# A nanobody against a RelE/ParE toxin, swap by swap

A tyrosine on a loop of the target offers a binder both an aromatic ring to lean on and a hydroxyl to hydrogen-bond with. It belongs to a bacterial RelE/ParE family toxin from a type II toxin-antitoxin system, and the binder here was a nanobody. All structures and binding effects below were computed, not measured.

Target sequence: MLNPNLSKQSAKFLRRLSKGQPKHAKQIAMKLVELVSNPRPHDCAELKGYDYLRVDVGEYRIIYTFDDTTLFVDLIGKRNDDEIYEYSNGSRNAKFLTVV

Starting nanobody: DVQLVESGGGLVQPGGSLRLSCAYSGSTSSINGFDWYRQAPGKERELVAGIRIRYFGRADSTNYADSVKGRFTISRDSAKNTVYLQMNSLKPEDTAVYYCNAVQILPGGERHYWGQGTQVTVSS

A model of the two together, with the target as the first chain:
Amino acid sequence: MLNPNLSKQSAKFLRRLSKGQPKHAKQIAMKLVELVSNPRPHDCAELKGYDYLRVDVGEYRIIYTFDDTTLFVDLIGKRNDDEIYEYSNGSRNAKFLTVV
Amino acid sequence: DVQLVESGGGLVQPGGSLRLSCAYSGSTSSINGFDWYRQAPGKERELVAGIRIRYFGRADSTNYADSVKGRFTISRDSAKNTVYLQMNSLKPEDTAVYYCNAVQILPGGERHYWGQGTQVTVSS
């Protein structure tokens, strides 16, 4: 069972969410409890072959990693269906999907 | 905005080495990592190597294409705002334009910033 360690951004997001959307914050907290016991659940996905992982909880996403003792929660936020924006010479290009 | 400038490309014999540099500037505090891509004539752009800046002061995470593992090494020097690709034991099939890409990973998706590319040619 891992020890959870939330980034400053993740902790702040969850605190703000717990005030405005307490049912959504509870769902995210329950997913975090699952992750400390099983950091690679069937619904996790890897990001581009790195050791970063993601899971979705309704309209939210948790981006995390782990080692033998610790669950590192890097980011929690609202998901946007994996939109990708590419920029060249200061200009924004049309969005692209990573897995295309 | 983030600006990237690649350098260090050139002509080299098979078995030789090159080190590519990618100098980055602008709003760089939000960047989560860097990738090197390459594109040979008539081929699709492919990922070569990536480096991710980890939260919590942890060591960087790296990844490599199978075709370059053991020969190429990605690294960064945050004091110089530069990412490197050390390319050893170069082969003719490594000939391509190499692009530096800065990556911002967000829960809602990704943002990629591209440089202009630098040519690497491996030829007798």
């Amino acid at each position: 069972m891992l020890n959870p360690n939330l980034s400053k951004q993740s902790a702040k997001f969850l605190r703000r969410l717990s005030k405005g959307q307490p049912k959504h914050a509870k769902q995210i907290a329950m997913k975090l409890v699952e992750l400390v016991s099983n950091p690679r659940p069937h619904d996790c996905a890897e990001l581009k072959g790195y050791d970063y992982l993601r899971v979705d909880v309704g309209e939210y996403r948790i981006i995390y990693t782990f080692d033998d003792t610790t669950l590192f929660v890097d980011l929690i936020g609202k998901r946007n269906d994996d939109e990708i924006y590419e920029y060249s010479n200061g200009s924004r290009n049309a969005k692209f999907l990573t897995v295309v | 905005d983030v600006q990237l400038v690649e350098s260090g490309g050139g002509l080299v014999q098979p078995g030789g080495s090159l080190r590519l540099s990618c100098a980055y500037s602008g709003s760089t505090s939000s960047i989560n990592g860097f990738d090197w891509y390459r594109q040979a004539p008539g081929k699709e752009r492919e990922l070569v190597a990536g480096i991710r800046i980890r939260y919590f002061g942890r060591a960087d995470s790296t990844n490599y294409a199978d075709s370059v593992k053991g020969r190429f090494t990605i690294s960064r020097d945050s004091a110089k705002n530069t990412v490197y690709l050390q390319m050893n034991s170069l082969k003719p099939e490594d000939t391509a334009v190499y692009y530096c890409n800065a990556v911002q990973i967000l829960p809602g998706g990704e943002r990629h910033y591209w440089g202009q590319g630098t040519q690497v040619t491996v030829s007798s």

That tyrosine is target Tyr50. Numbering runs straight along each chain, not by an antibody scheme. Every swap was made in the binder, and each step was compared with the template, the best design so far.

## The CDR2 and CDR3 footholds

In step 1, Arg54Glu/Phe56Leu/Tyr113Arg left a much weaker predicted binder, with no reliable placement on the target. Arg54 had formed a salt bridge with target Asp51, which a glutamate would probably repel. The swaps also removed the Phe56 ring from beside target Asn5, Leu6, Ser7, Phe72 and Val73, and the Tyr113 ring from target Tyr87.

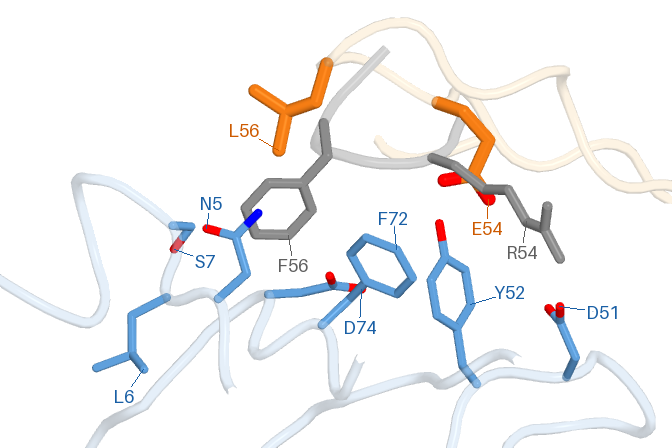
Phe56Leu and Arg54Glu on the template's pose near target Asp51 and Phe72, with old side chains gray, new ones orange and target residues blue. The close-ups each come from a single predicted structure, whose polar contacts are dashed; the text goes by what most predictions agree on, which may be fewer bonds.

When the binder took on Asp35Glu/Pro107Gly/His112Ser, the result was a large predicted loss and an uncertain pose. Asp35 had hydrogen-bonded to target Tyr50, His112 had lain against target Glu86, and Pro107 had nestled against target Ile63, Leu75 and Gly77. Glycine offers neither proline's nonpolar ring nor its stiffness, which may have mattered.

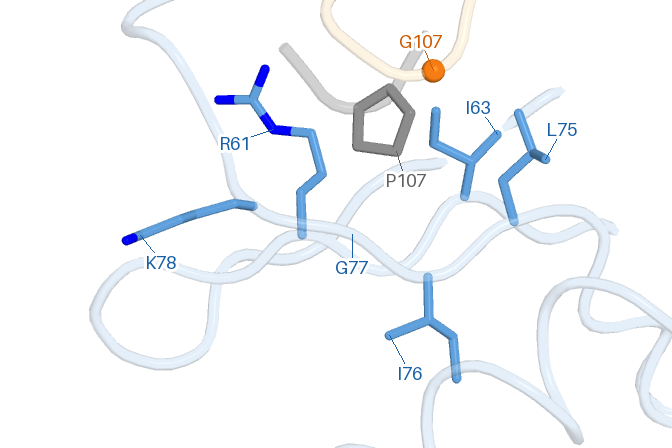
Pro107Gly on the template's pose, beside target Arg61, Ile63 and Leu75.

## CDR3 and the target's Tyr85 strand

The computed outcome of Ile105Trp/Gly109Arg/Arg111Ile was a loss of binding. Trp105 kept target Tyr52 and added Leu47, Arg109 reached target Glu83 and Tyr85, and Ile111 covered target Tyr85 and Tyr87 as arginine had. Binder Tyr55 and Glu110 lost some packing, but the contacts don't clearly explain the drop.

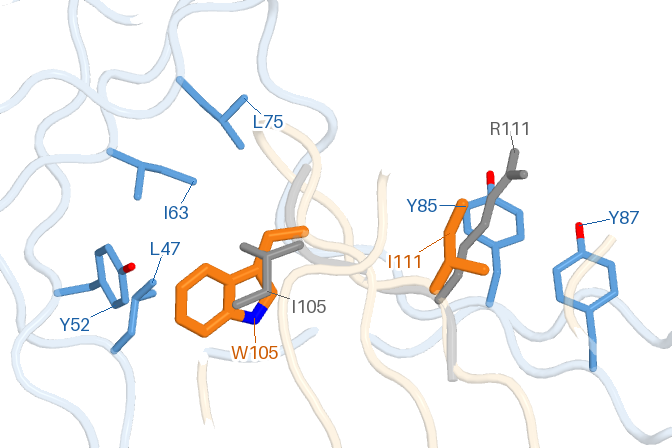
Ile105Trp and Arg111Ile with target Leu47, Tyr52, Tyr85 and Tyr87.

With Phe56Leu/Gly108Phe/Glu110Ile, the modelled binder held the target far less firmly and found no dependable pose. Glu110 had formed a salt bridge with target Lys48 and paired its backbone with target Glu83 and Tyr85. Isoleucine dropped the charge, and phenylalanine at 108 may have crowded the neighbouring target loop.

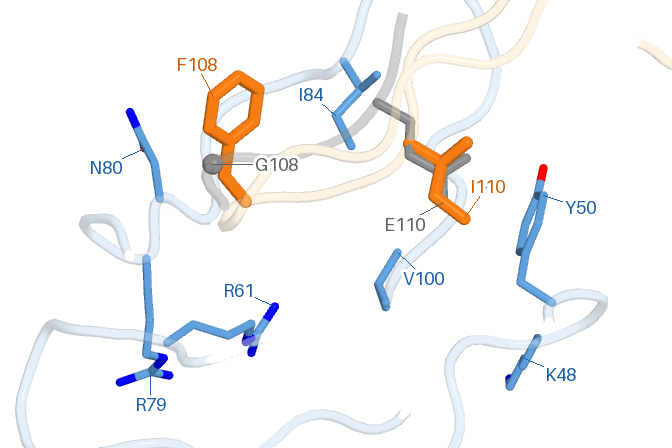
Glu110Ile and Gly108Phe near target Lys48, Arg79, Asn80 and Ile84.

Gly108Thr/Gly109Tyr/Arg111Gly gave a weaker predicted binder. Tyr109 picked up target Tyr85, but Thr108 only grazed the target and Gly111 largely vacated target Tyr85 and Tyr87. Hydrogen bonds from binder Ser61 and Pro107 also went. Leaving those tyrosines uncovered was one plausible cost.

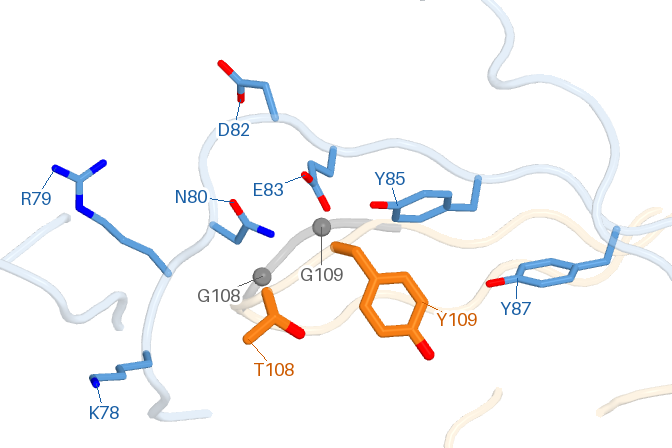
Gly108Thr and Gly109Tyr near target Lys78, Asn80 and Tyr85.

Putting in Ile51Leu/Gly109Ser/Tyr113Arg produced a predicted loss, with the placement in doubt. Ile51 and Gly109 had only brushed the target, so the clearest thing given up was the Tyr113 ring against target Tyr87.

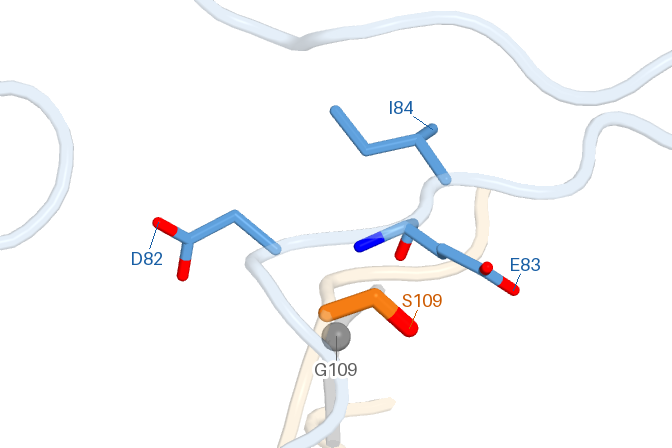
Gly109Ser on the template's pose, beside target Asp82, Glu83 and Ile84.

## The Leu75 surface and the flanking tyrosines

The outcome of Arg52Val/Tyr55His/Pro107Asp was a steep fall in predicted binding, without a trustworthy pose. Arg52 had hydrogen-bonded to target Tyr50 and lain along Tyr52, while Tyr55 had rested on target Asp74 and Leu75. Valine lacks arginine's reach, and aspartate at 107 would bring charge to a nonpolar patch, probably a poor fit.

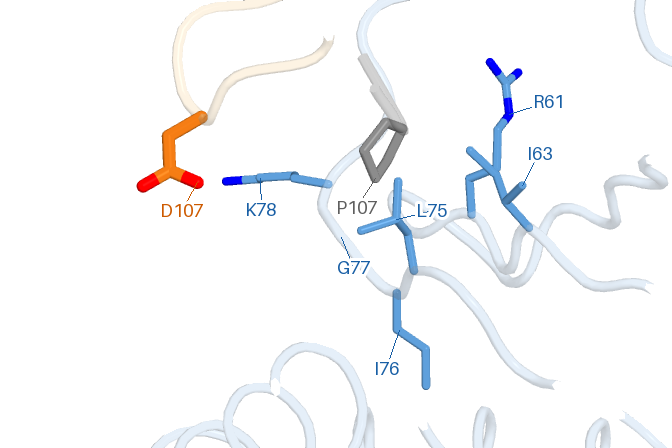
Pro107Asp on the template's pose, facing target Arg61, Ile63 and Leu75.

With Gly109Leu/Arg111Lys/Tyr113His, the binder was predicted to hold less firmly. It docked differently, and none of the new side chains kept a consistent contact. Positions 111 and 113 had both covered target Tyr87, so changing them together may have loosened that stretch.

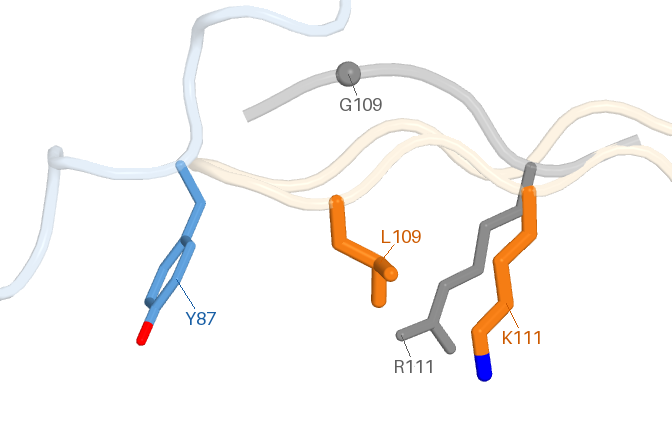
Arg111Lys and Gly109Leu with target Tyr87, the template laid onto the new pose.

Arg54Leu/Tyr55Arg/Arg111Ile made a stronger predicted binder, which became the template. Leu54 traded the salt bridge with target Asp51 for packing on target Tyr52. Arg55 still lay against target Asp74 and Leu75 and added a hydrogen bond to the Asp74 backbone. Ile111 kept target Tyr85 and Tyr87 covered, and binder Gly50 gained a backbone hydrogen bond to target Tyr50. Leucine on a ring and arginine beside an acid both make chemical sense, though no swap was tested alone.

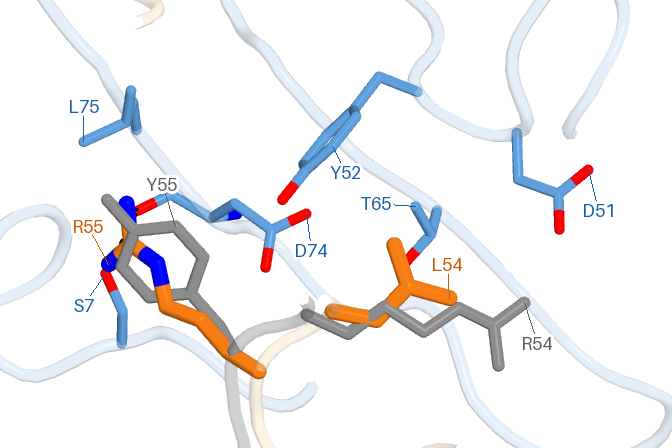
Tyr55Arg and Arg54Leu among target Asp51, Tyr52, Asp74 and Leu75.

Adding Phe34Val/Gln104Ile/Gly109Leu to this template brought a large predicted loss. The binder shifted pose, with Ile104 skimming target Tyr52 and Leu109 skimming target Gln9. Phe34 and Gln104 had made no lasting target contact, so any role they had was probably in supporting the binder's own loops.

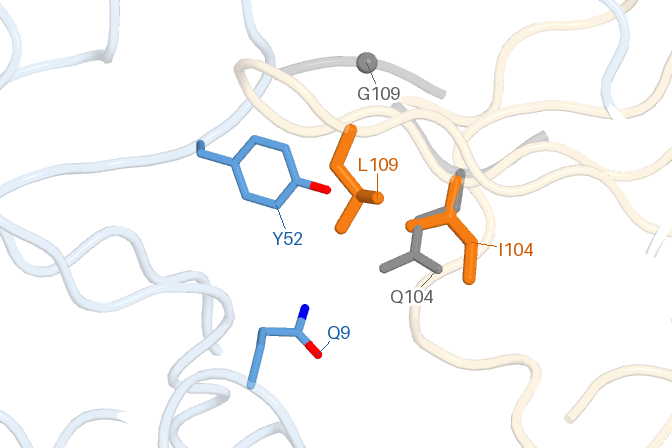
Gly109Leu and Gln104Ile near target Gln9 and Tyr52, the template laid onto the new pose.

The computed outcome of Asp35Gly/Ile105Val/Ile111Leu was a heavy loss, with no settled pose. Glycine could not make Asp35's hydrogen bond to target Tyr50. Ile105 had touched target Leu47, Tyr52 and Ile63, and Ile111 target Tyr85 and Tyr87. Shortening one and rebranching the other may have spoiled the fit.

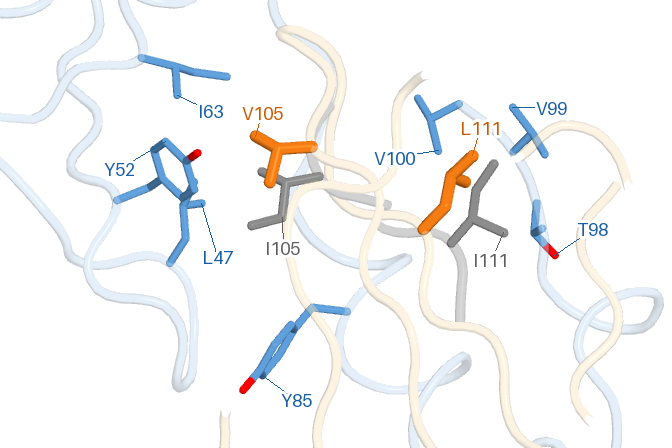
Ile105Val and Ile111Leu near target Leu47, Tyr52, Ile63 and Tyr85.

## Around target Asp74 and Tyr50

With Ile53Thr/Phe56Tyr/Arg58Met, the modelled grip weakened. Tyr56 kept target Phe72 and hydrogen-bonded to Asp74, but left Asn5 and Ser7. Met58 lost arginine's hydrogen bond to target Thr65 and its contact with Phe72, while position 53 lost its backbone bond to target Tyr52. Bonds to target Tyr50 also disappeared, so the losses apparently outweighed the new hydroxyl.

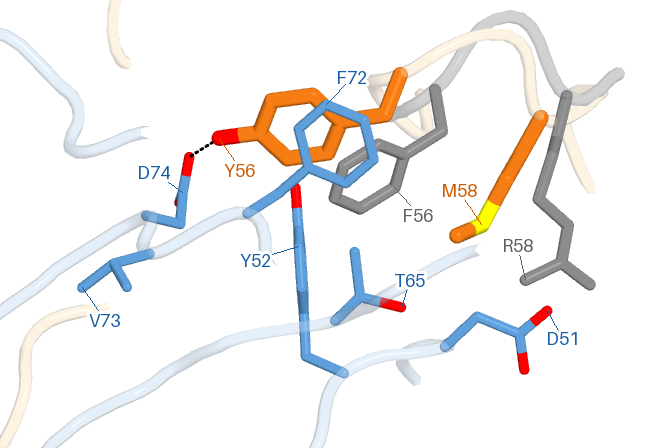
Phe56Tyr and Arg58Met near target Thr65, Phe72 and Asp74, the template laid onto the new pose.

Gly50Asp/Ile51Leu/Leu106Trp left a far weaker predicted binder. Binder positions 50 and 51 came away from target Tyr50, and Trp106, for all its bulk, only brushed target Ile63, Leu75 and Glu83. Binder Asp35 and Arg55 lost their hydrogen bonds too, suggesting a disturbance beyond the swapped sites.

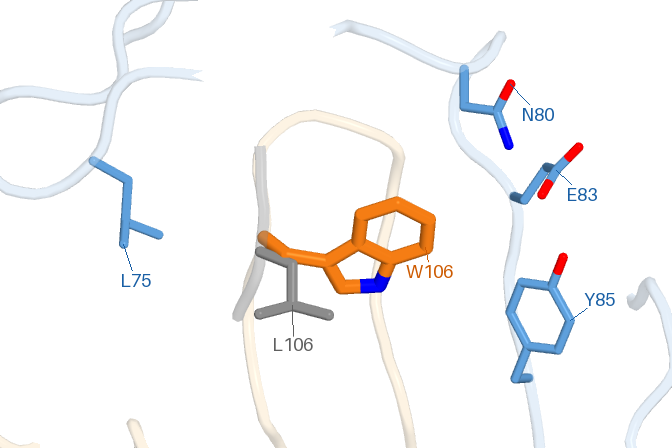
Leu106Trp near target Leu75, Asn80, Glu83 and Tyr85.

When the binder took on Arg55Lys/Ile111Trp/Tyr113Glu, predicted binding dropped sharply. Lys55 touched target Asp74 without the hydrogen bond. Trp111 moved to target Tyr85 and Glu86, and Glu113 merely grazed target Ser88, so neither covered Tyr87. Binder Glu110 also lost its backbone pairing with target Glu83 and Tyr85, as though CDR3 had begun to peel away.

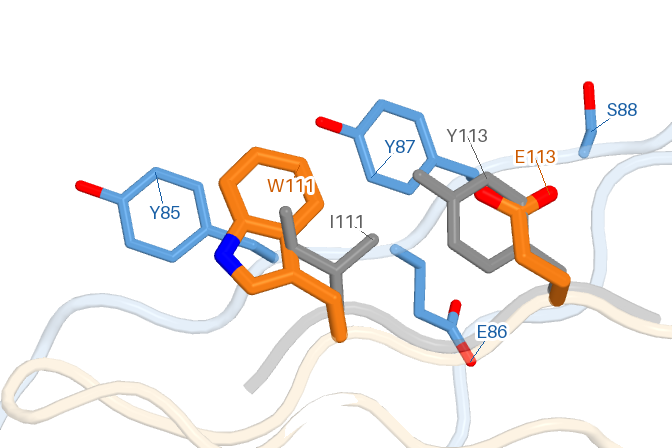
Ile111Trp and Tyr113Glu along target Tyr85, Glu86, Tyr87 and Ser88.

## The loops around target Lys48 and Glu83

The outcome of Asp35Met/Arg55Lys/Glu110Met was a predicted loss. Both methionines settled against target Tyr50, at the price of Asp35's hydrogen bond and Glu110's salt bridge with target Lys48. Position 110 kept its backbone pairing, and Lys55 bonded to the target Asp74 backbone but lost its packing. Binder Arg52 and Ile53 also let go of target Tyr52. Extra nonpolar contact with Tyr50 seemingly did not compensate.

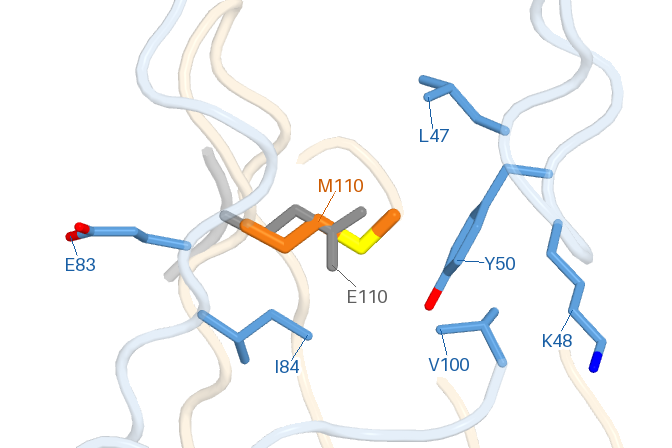
Glu110Met among target Lys48, Tyr50, Glu83 and Ile84.

With Gly50Glu/Leu54Lys/Glu110Asp, the binder was computed to hold far less firmly, and its placement was unreliable. Gly50 had bonded to target Tyr50 through its backbone, and there may have been little room for a side chain. Lys54 replaced the leucine on target Tyr52, while Asp110 had less reach toward target Lys48.

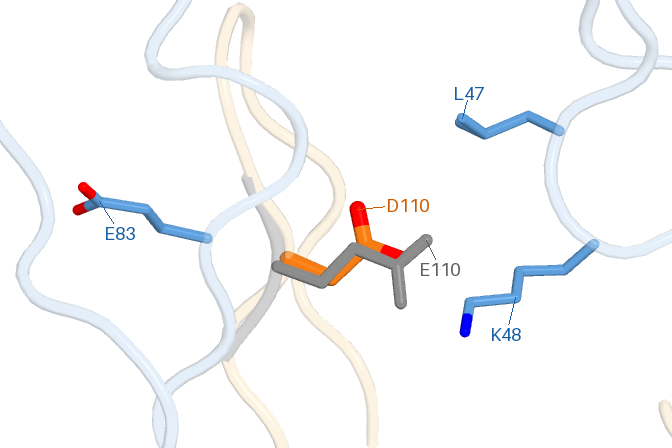
Glu110Asp on the template's pose, near target Leu47, Lys48 and Glu83.

Ser30Asp/Gly33Ala/Gly109Leu gave a stronger predicted binder and was kept. Ala33 met target Tyr50, Leu109 lay against target Asn80, Glu83 and Tyr85, and Asp30 just brushed target Gln9. Binder Asn32 gained a hydrogen bond to target Tyr52, and Arg52 one to the target Gly49 backbone, while Asp35 and Gly50 lost theirs to target Tyr50. Gly109Leu had also appeared in two losing steps, so any benefit probably depended on the accompanying swaps.

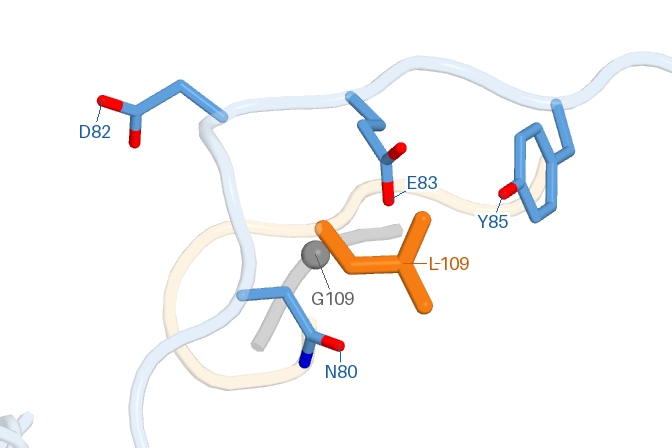
Gly109Leu beside target Asn80, Asp82, Glu83 and Tyr85.

## What this target wants

That last design was the best overall, carrying Ser30Asp/Gly33Ala/Arg54Leu/Tyr55Arg/Gly109Leu/Arg111Ile. Its predicted binding was far better than the start's, although confidence in the modelled interface was only moderate.

Final nanobody: DVQLVESGGGLVQPGGSLRLSCAYSGSTSDINAFDWYRQAPGKERELVAGIRILRFGRADSTNYADSVKGRFTISRDSAKNTVYLQMNSLKPEDTAVYYCNAVQILPGLEIHYWGQGTQVTVSS

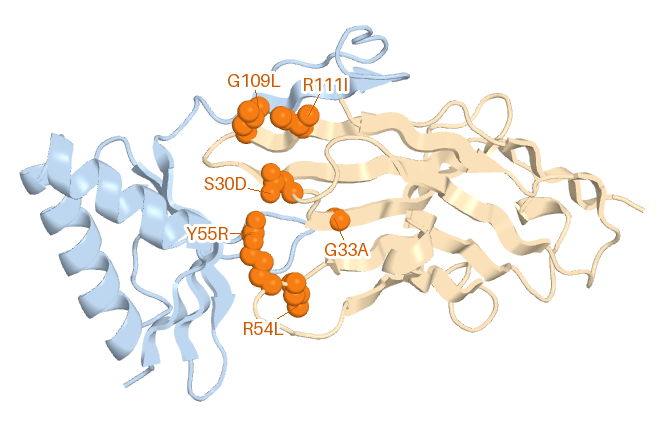
The final complex, with the target pale blue, the binder pale orange and side chains that differ from the start as orange spheres.

Since swaps always came in groups, these preferences are inferences. The predictions favored a CDR3 whose backbone at 110 and 112, continued by Trp114, paired with the target from Glu83 to Tyr87. Around it they favored nonpolar or aromatic cover: Ile105 on target Tyr50 and Tyr52, Pro107 on target Ile63 and Leu75, Leu109 on target Tyr85, and Ile111 and Tyr113 on target Tyr87.

In CDR2, they favored the Phe56 ring by target Phe72, flanked by Arg55 and Arg58, both of which ended up in salt bridges with target Asp74. Target Tyr50 suited a small Ala33 and the long Arg52. The original salt bridge to target Asp51 and the Asp35 hydrogen bond appeared dispensable.

The predictions went against every combination that put an acid at binder position 50, enlarged Gly108, or replaced Phe56, Pro107, Glu110 or Tyr113. Tryptophan at 105, 106 or 111 also appeared only in losing designs, so added bulk was no substitute for a side chain that fitted.